Computed mutation series for an 83-residue minibinder against an SRPBCC family protein

The target is an SRPBCC family protein from Nitriliruptor sp., and the sequence used may be one domain of it. Proteins of this superfamily typically fold around a deep, largely apolar ligand-binding cavity.

Target sequence: MPRPPDPAEDPMARISEPLTIDIPQELAFDQVADFTTTAVWDPGITAARRLDDGPLGVGSRFEVQLRQGPVSVPLVYEITTYDRPHRVVLETKGLPYQGVDDVTFEPVDGGTLVTWNAMFRLRGPGRLVDPALAVGFRRTATKAVAGLERFLRAQATS

Starting binder sequence: SIEEELRFILVFFPFALNLKREFQDELEEEIRNGADQEVIDRDERYIEQVQGFIDYLIAEYNEVAGAPEPYTFDDLVELIKQS

In silico complex, binder last:
Amino acid sequence: MPRPPDPAEDPMARISEPLTIDIPQELAFDQVADFTTTAVWDPGITAARRLDDGPLGVGSRFEVQLRQGPVSVPLVYEITTYDRPHRVVLETKGLPYQGVDDVTFEPVDGGTLVTWNAMFRLRGPGRLVDPALAVGFRRTATKAVAGLERFLRAQATS
Amino acid sequence: SIEEELRFILVFFPFALNLKREFQDELEEEIRNGADQEVIDRDERYIEQVQGFIDYLIAEYNEVAGAPEPYTFDDLVELIKQS
């Protein structure tokens, strides 16, 4: 019987959090793909703005202000996959680590199944994500996904 | 670049401090409640791993920032509080 790999055997920290939300697939996709919404739903983000103009697509960039205690640290995310309304992938830019948010949207009974696959990998030769750090990454991602769930459910009552 | 490295450190240092505190709190509760030794040993290992990462971040900050004297753990915490 297959088992999920534990953090010590996988150098990439991963989380997969499925949510079923009673909203149209295209609405769910558009809310997530507009990453400025993270300022509303991600408790780790205090502000978010788009860095370019025009329709969203591959290459669209967002600057978010990551909450770090009493300060905010700017991070840039770029859309690297834009398969509306099925999948959007965003990747951190300008950092010596790889942060990937891979979100899929499937129509199901009861609405849309939104699955958030977050991945984190330190760059550089011989660098591995220690199990303790992977746990921390998962806790952070779980909090963000919970915020997203509340946000998307609020769209359903509009 | 130096700015990218500094941003990396500023992102992960508060994360590491908070994670260490979370594991320490959990370890205290596990000991108080008589958790299995395997659970206690795991969280002790986790604290050790996070401390190693904190030490790495401090060392990287001191290399990149070019400070006249090496920053300690407390110095970096104070810098983050002032930022």

All structures here are computed models, and the direction of every binding change is likewise a computed prediction that no measurement has confirmed.

The starting design lies on the target mainly through its first helix, with support from the second. Along helix 1, binder residues R7, F8, V11 and F12 meet a largely apolar surface that includes target residues L66, V73, L75, Y97 and F120. Further along, F15, L19 and F23 face target helix residues L133, V135 and G136, while E22 and E26 form salt bridges with target R139. From helix 2, binder Y46, Q49 and F53 cover target residues D130 to L133 and V135. The starting design is the first parent; each design below is compared with the parent current at that point.

1. The modeled complex suggests that E4N with I80V, versus the parent, leaves predicted binding about the same. The starting design remains the parent. On helix 1, E4 packs against target G94; N4 keeps that contact and adds a hydrogen bond to the G94 backbone. On helix 3, I80 only grazes target Q68, P70 and V71, and the smaller V80 grazes V71 alone. Both sites sit lightly on the target, which may be why little changes.

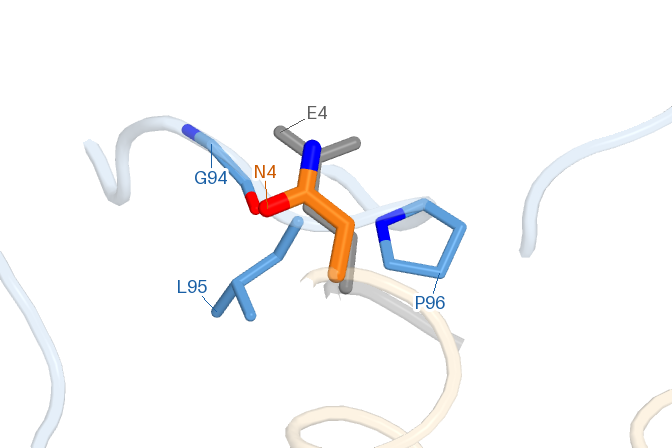
Close-up of E4N, with the old side chain in gray, the new one in orange and target residues G94, L95 and P96 in blue. Here and below, any dashes link polar atoms that lie close in one sampled model; some don't hold up in repeat predictions, and the text doesn't count them.

2. If E5I and Q49R are made in this binder, predicted binding to the target goes down. The parent is unchanged. E5, on helix 1, packs against target P96, and I5 has no steady contact. On helix 2, Q49 packs on target D130 and A132 and hydrogen-bonds to the A132 backbone. R49 gives up that hydrogen bond but gains a salt bridge with D130 and packing on P131. The new charge pair evidently does not offset the losses, though the pair of mutations cannot be separated.

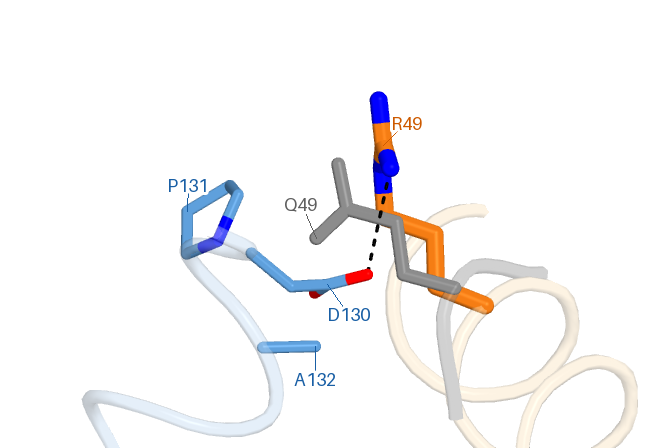
Close-up of Q49R with target residues D130, P131 and A132.

3. Scored: E5Q with F15V. Predicted verdict: a large loss. The parent stays in place. Q5, like I5 before it, has no steady contact with the target. F15, in the middle of helix 1, packs on target G136 and F137, whereas V15 touches P96 instead, and the whole binder shifts. F8 trades target P96 and Y97 for L95 and P125. Valine is much smaller than phenylalanine and probably fills this part of the interface poorly.

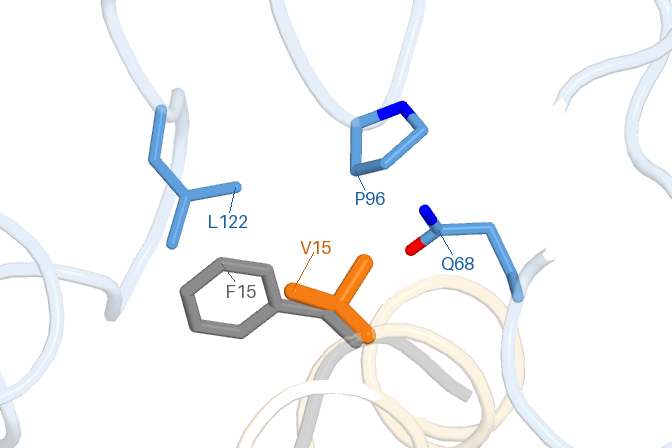
Close-up of F15V, the old binder laid onto the new pose, with target residues Q68, P96 and L122.

4. Adding E26Q and Y46E to the binder should make binding much weaker, by prediction. The parent is retained. In the parent, E26 forms a salt bridge with target R139, and Y46 on helix 2 packs on target P131, A132 and V135. The modeled variant settles on no dependable placement, so its contacts cannot be read. A likely reason is charge: glutamine cannot pair ionically with R139, and glutamate brings a charge to an apolar patch.

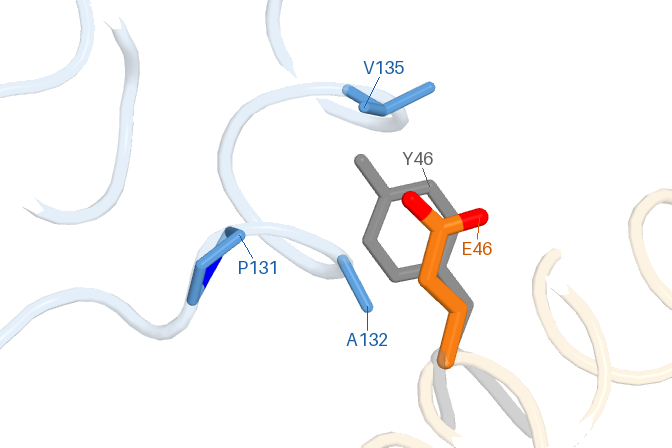
Close-up of Y46E, the variant laid onto the earlier design's pose, with target residues P131, A132 and V135.

5. Swap in V11S and L19E and the binder ends up, in the computed ranking, a much weaker binder. The parent does not change. V11 packs on target L66 and V73, and its backbone hydrogen-bonds to Q68; L19, two turns further along helix 1, packs on L133 and G136. The variant's position on the target is too uncertain to interpret. Both mutations replace apolar side chains with polar or charged ones against mostly apolar neighbors, which plausibly costs binding.

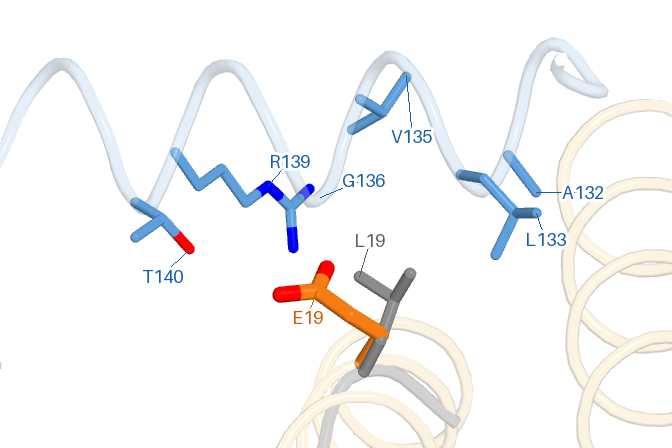
Close-up of L19E, the variant laid onto the earlier design's pose, with target residues A132, L133, V135, G136, R139 and T140.

6. V11M together with E26M is expected to weaken binding. The starting design is still the parent. M11 leaves target L66, V73 and Q68 and packs on L95 and P96 in a different overall pose. M26 still lies against target R139 but cannot form the salt bridge that E26 makes. Loss of that charge pair may contribute, although the change of pose prevents a clean assignment to either position.

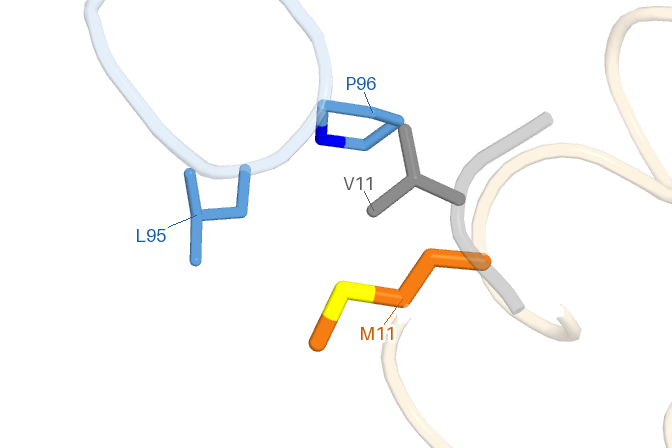
Close-up of V11M, the old binder laid onto the new pose, with target residues L95 and P96.

7. The modeled complex suggests that E4N with F15W, versus the parent, tightens predicted binding to the target. This design becomes the parent. F15 packs on target G136 and F137; W15 reaches Q68, L133 and G136 and adds a hydrogen bond to T140. F8 also gains V73 and L75, and L10 gains V71, while the V11 backbone hydrogen bond to Q68 is lost. N4 now only grazes V73 and P74. The larger aromatic side chain probably helps, but the two mutations are not tested apart.

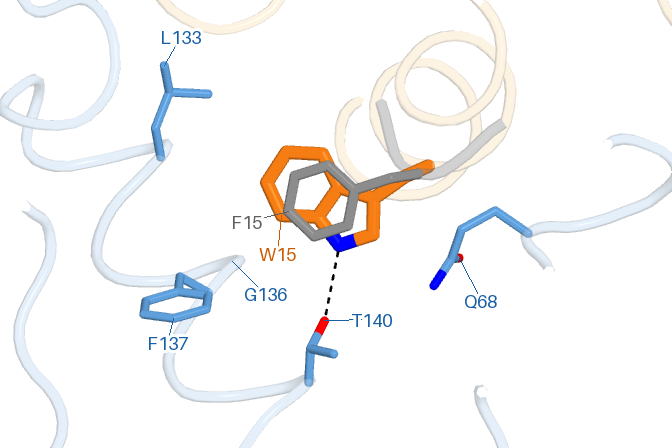
Close-up of F15W with target residues Q68, L133, G136, F137 and T140.

8. If F8Y and F23L are made in this binder, predicted binding to the target goes down sharply. The parent with N4 and W15 is kept. There, F8 packs on target V73, L75, Y97 and L122, and F23 packs on A132 and V135. The variant has no reliably modeled placement. Tyrosine brings a polar hydroxyl into a mainly apolar setting, and leucine lacks the aromatic ring of phenylalanine; either could contribute.

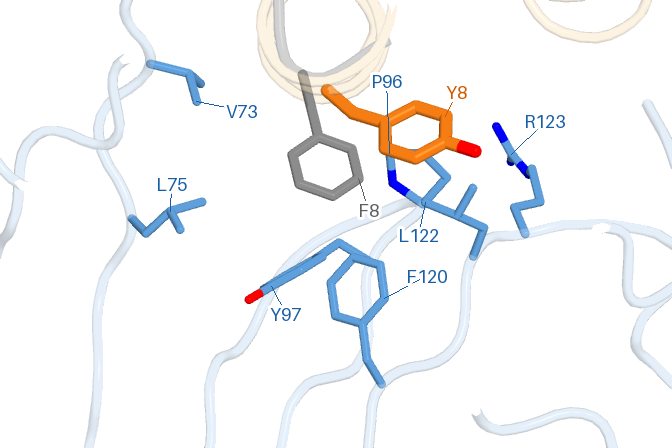
Close-up of F8Y, the variant laid onto the earlier design's pose, with target residues V73, L75, P96, Y97, F120, L122 and R123.

9. Scored: R7K with P68G. Predicted verdict: loss. The parent stands. Early in helix 1, R7 packs on target S72 and V73 and hydrogen-bonds to the S72 backbone; K7 retains only the V73 packing. Binder residue 68, in a loop, has no steady target contact before or after. E5 also loses its packing on P96. Lysine keeps the positive charge but has fewer hydrogen-bonding groups than arginine, which may explain part of the loss.

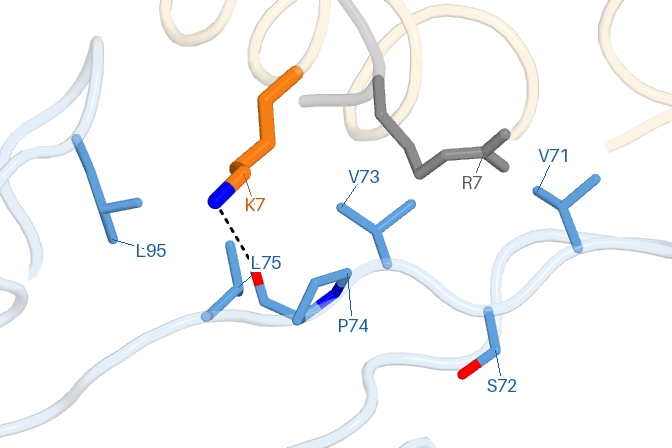
Close-up of R7K with target residues V71, S72, V73, P74, L75 and L95.

10. Adding Y56R and S83L to the binder should make binding weaker, by prediction. The parent is not replaced. On helix 2, Y56 hydrogen-bonds to the backbone of target R123; R56 instead forms a salt bridge with D130. At the C-terminal end, S83 packs on V71, which L83 barely reaches. The pose shifts, and E5 loses both P96 and its salt bridge with R123. Placing another positive charge near R123 may be unfavorable, despite the new pairing with D130.

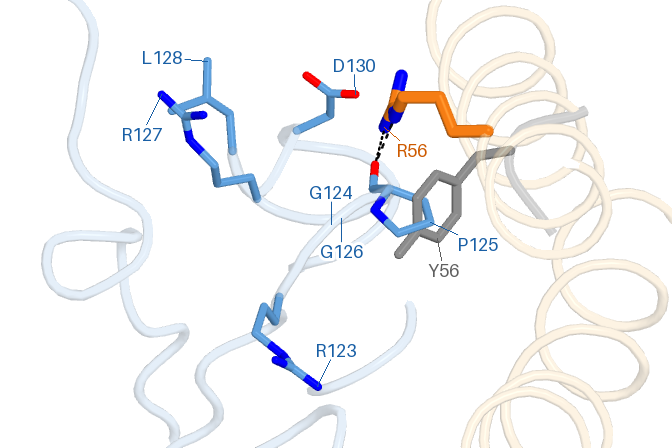
Close-up of Y56R with target residues R123, G124, P125, G126, R127, L128 and D130.

11. Swap in W15Y and Y56A and the binder ends up a much weaker one, as predicted by the model. The parent holds. W15 packs on target Q68, L133 and G136 and hydrogen-bonds to T140, while Y56 hydrogen-bonds to the R123 backbone. No trustworthy placement emerges for the variant. Tyrosine is smaller than tryptophan, and alanine has no side-chain hydrogen-bonding group, so both sites plausibly lose something.

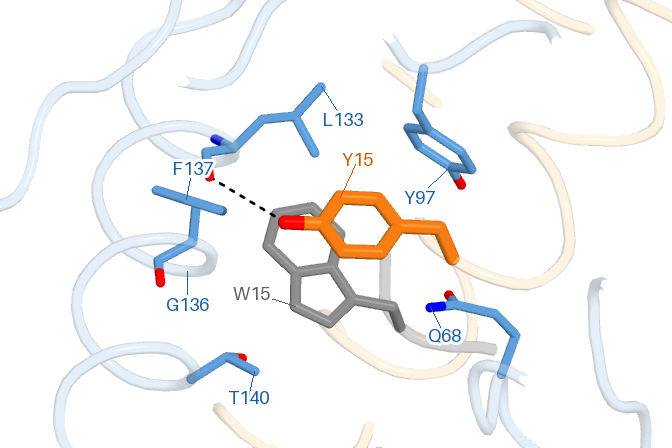
Close-up of W15Y with target residues Q68, Y97, L133, G136, F137 and T140.

12. Y46D with E63R is expected to weaken binding greatly. The parent carries on unchanged. Y46 packs on target P131, A132 and V135, but D46 has no steady contact in a clearly different pose. R63, on helix 2, comes near target R127, where like charges should repel. The short, charged aspartate is a poor substitute for a large aromatic ring on this apolar patch, as a likely part of the explanation.

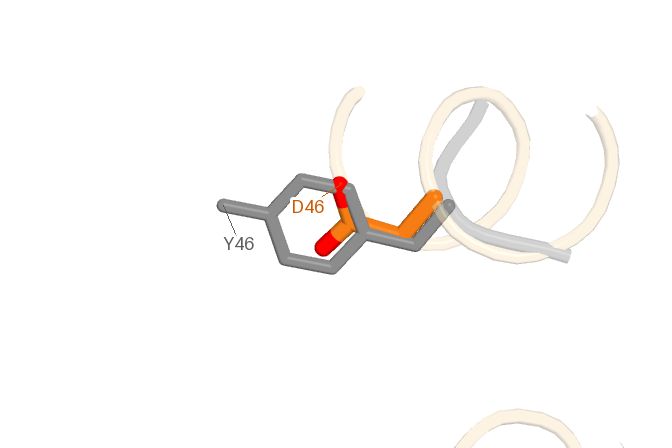
Close-up of Y46D, the old binder laid onto the new pose, with no target residue close enough to be drawn.

13. The modeled complex suggests that R7K with I80Y, versus the parent, loosens predicted binding to the target. The parent is kept. K7 again packs on target V73 but loses S72 and the hydrogen bond to its backbone. Y80 packs on P70 and V71, just as I80 does. E5 loses P96 and its salt bridge with R123, and V11 loses Q68. The weaker hydrogen-bonding capacity of lysine again fits the result, without proving the cause.

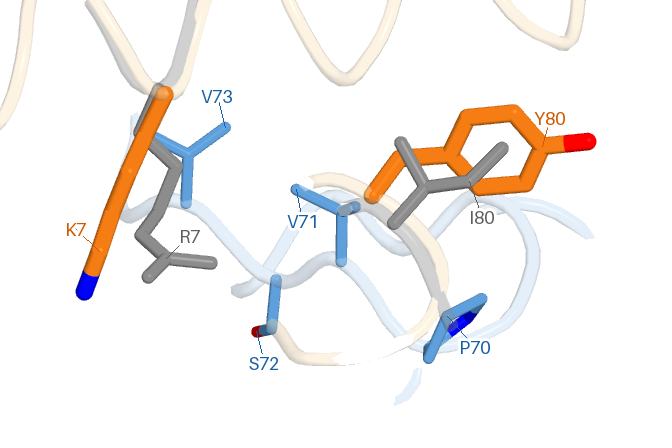
Close-up of R7K and I80Y with target residues P70, V71, S72 and V73.

14. If L10Y and E22Y are made in this binder, predicted binding to the target goes down by a wide margin. The parent remains as before. L10 packs on target V71, whereas Y10 only brushes Q68 and V73. Y22 packs on R139 but lacks the charge for E22's salt bridge. The pose shifts: F8 loses V73 and L75, while F12 gains Y97 and L19 gains L133. Losing the charge pair is one plausible contributor.

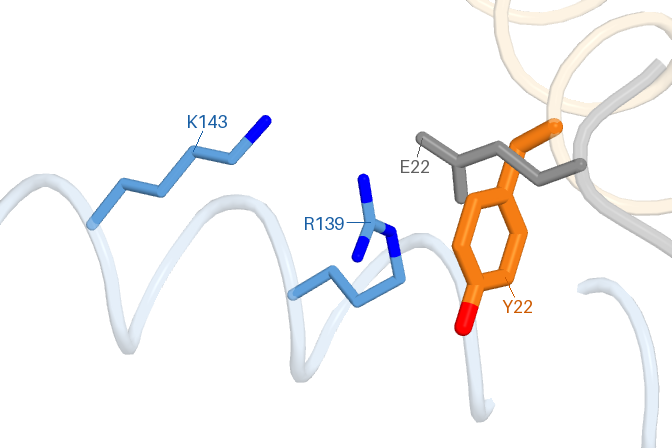
Close-up of E22Y with target residues R139 and K143.

15. Scored: L19E with S83K. Predicted verdict: a large loss. The parent is unaltered. L19 packs on target G136, and S83 packs on V71. The variant cannot be placed with confidence, so its new contacts are unknown. Glutamate puts a charge where leucine offers an apolar surface, a likely penalty here as in the earlier L19E design, which had a different partner mutation.

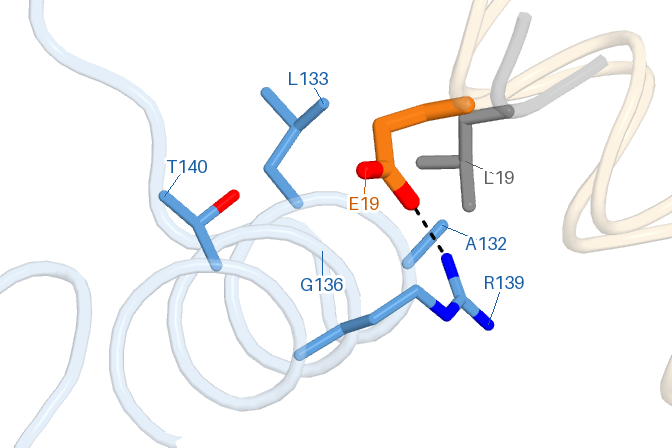
Close-up of L19E with target residues A132, L133, G136, R139 and T140.

16. Adding P14V and N62T to the binder should make binding tighter, by prediction. This design becomes the parent. On helix 1, P14 packs on target Q68, P70 and V71, while V14 keeps only Q68. Binder residue 62, on helix 2, has no steady contact as either asparagine or threonine. V11 gains packing on S72. These contacts do not explain the gain, and the mutations are not separated.

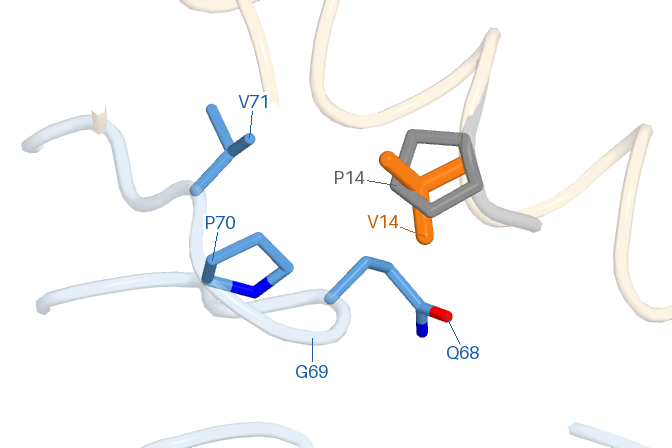
Close-up of P14V with target residues Q68, G69, P70 and V71.

The last parent is the overall best of the series. It carries E4N, P14V, F15W and N62T, and is predicted to bind far better than the starting design.

Final binder sequence: SIENELRFILVFFVWALNLKREFQDELEEEIRNGADQEVIDRDERYIEQVQGFIDYLIAEYTEVAGAPEPYTFDDLVELIKQS

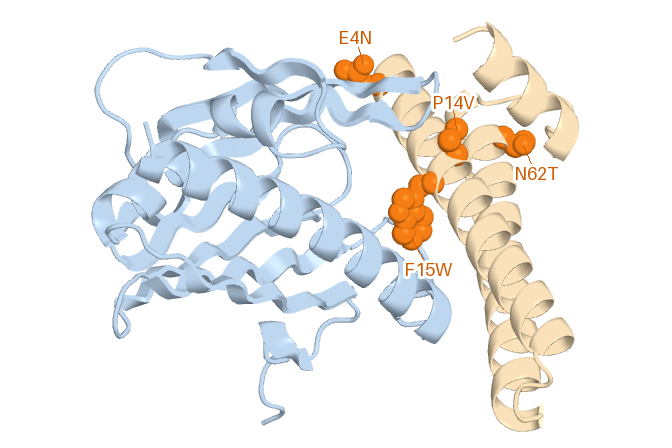
The whole final complex, with the target in pale blue, the binder in pale orange and the side chains that differ from the start as orange spheres.

What this target wants from a binder, as far as the predictions go, is an apolar, partly aromatic first helix with well-placed charges. Binder F8 sits among target V73, L75, Y97, F120 and L122, and V11 among L66, V71 and V73. The predictions favor keeping both: F8Y, V11S and V11M all occur in weaker designs, though always with a second mutation. At position 15 they favor a large aromatic, with tryptophan in the improved design and valine or tyrosine in much weaker ones. Position 19 favors leucine; glutamate accompanies a large loss with two different partners.

Near target R139, the predictions favor glutamate at binder positions 22 and 26, since uncharged replacements appear only in weaker designs. Arginine at position 7 is favored over lysine, which fares worse in both designs that contain it. On helix 2, Y46 suits the patch formed by P131, A132 and V135, and acidic replacements there are best avoided. Q49 and Y56 also appear worth keeping, with less certainty because their partner mutations may share the blame. Position 4 tolerates asparagine, and valine at position 14 belongs to the best design, but neither has a demonstrated benefit of its own.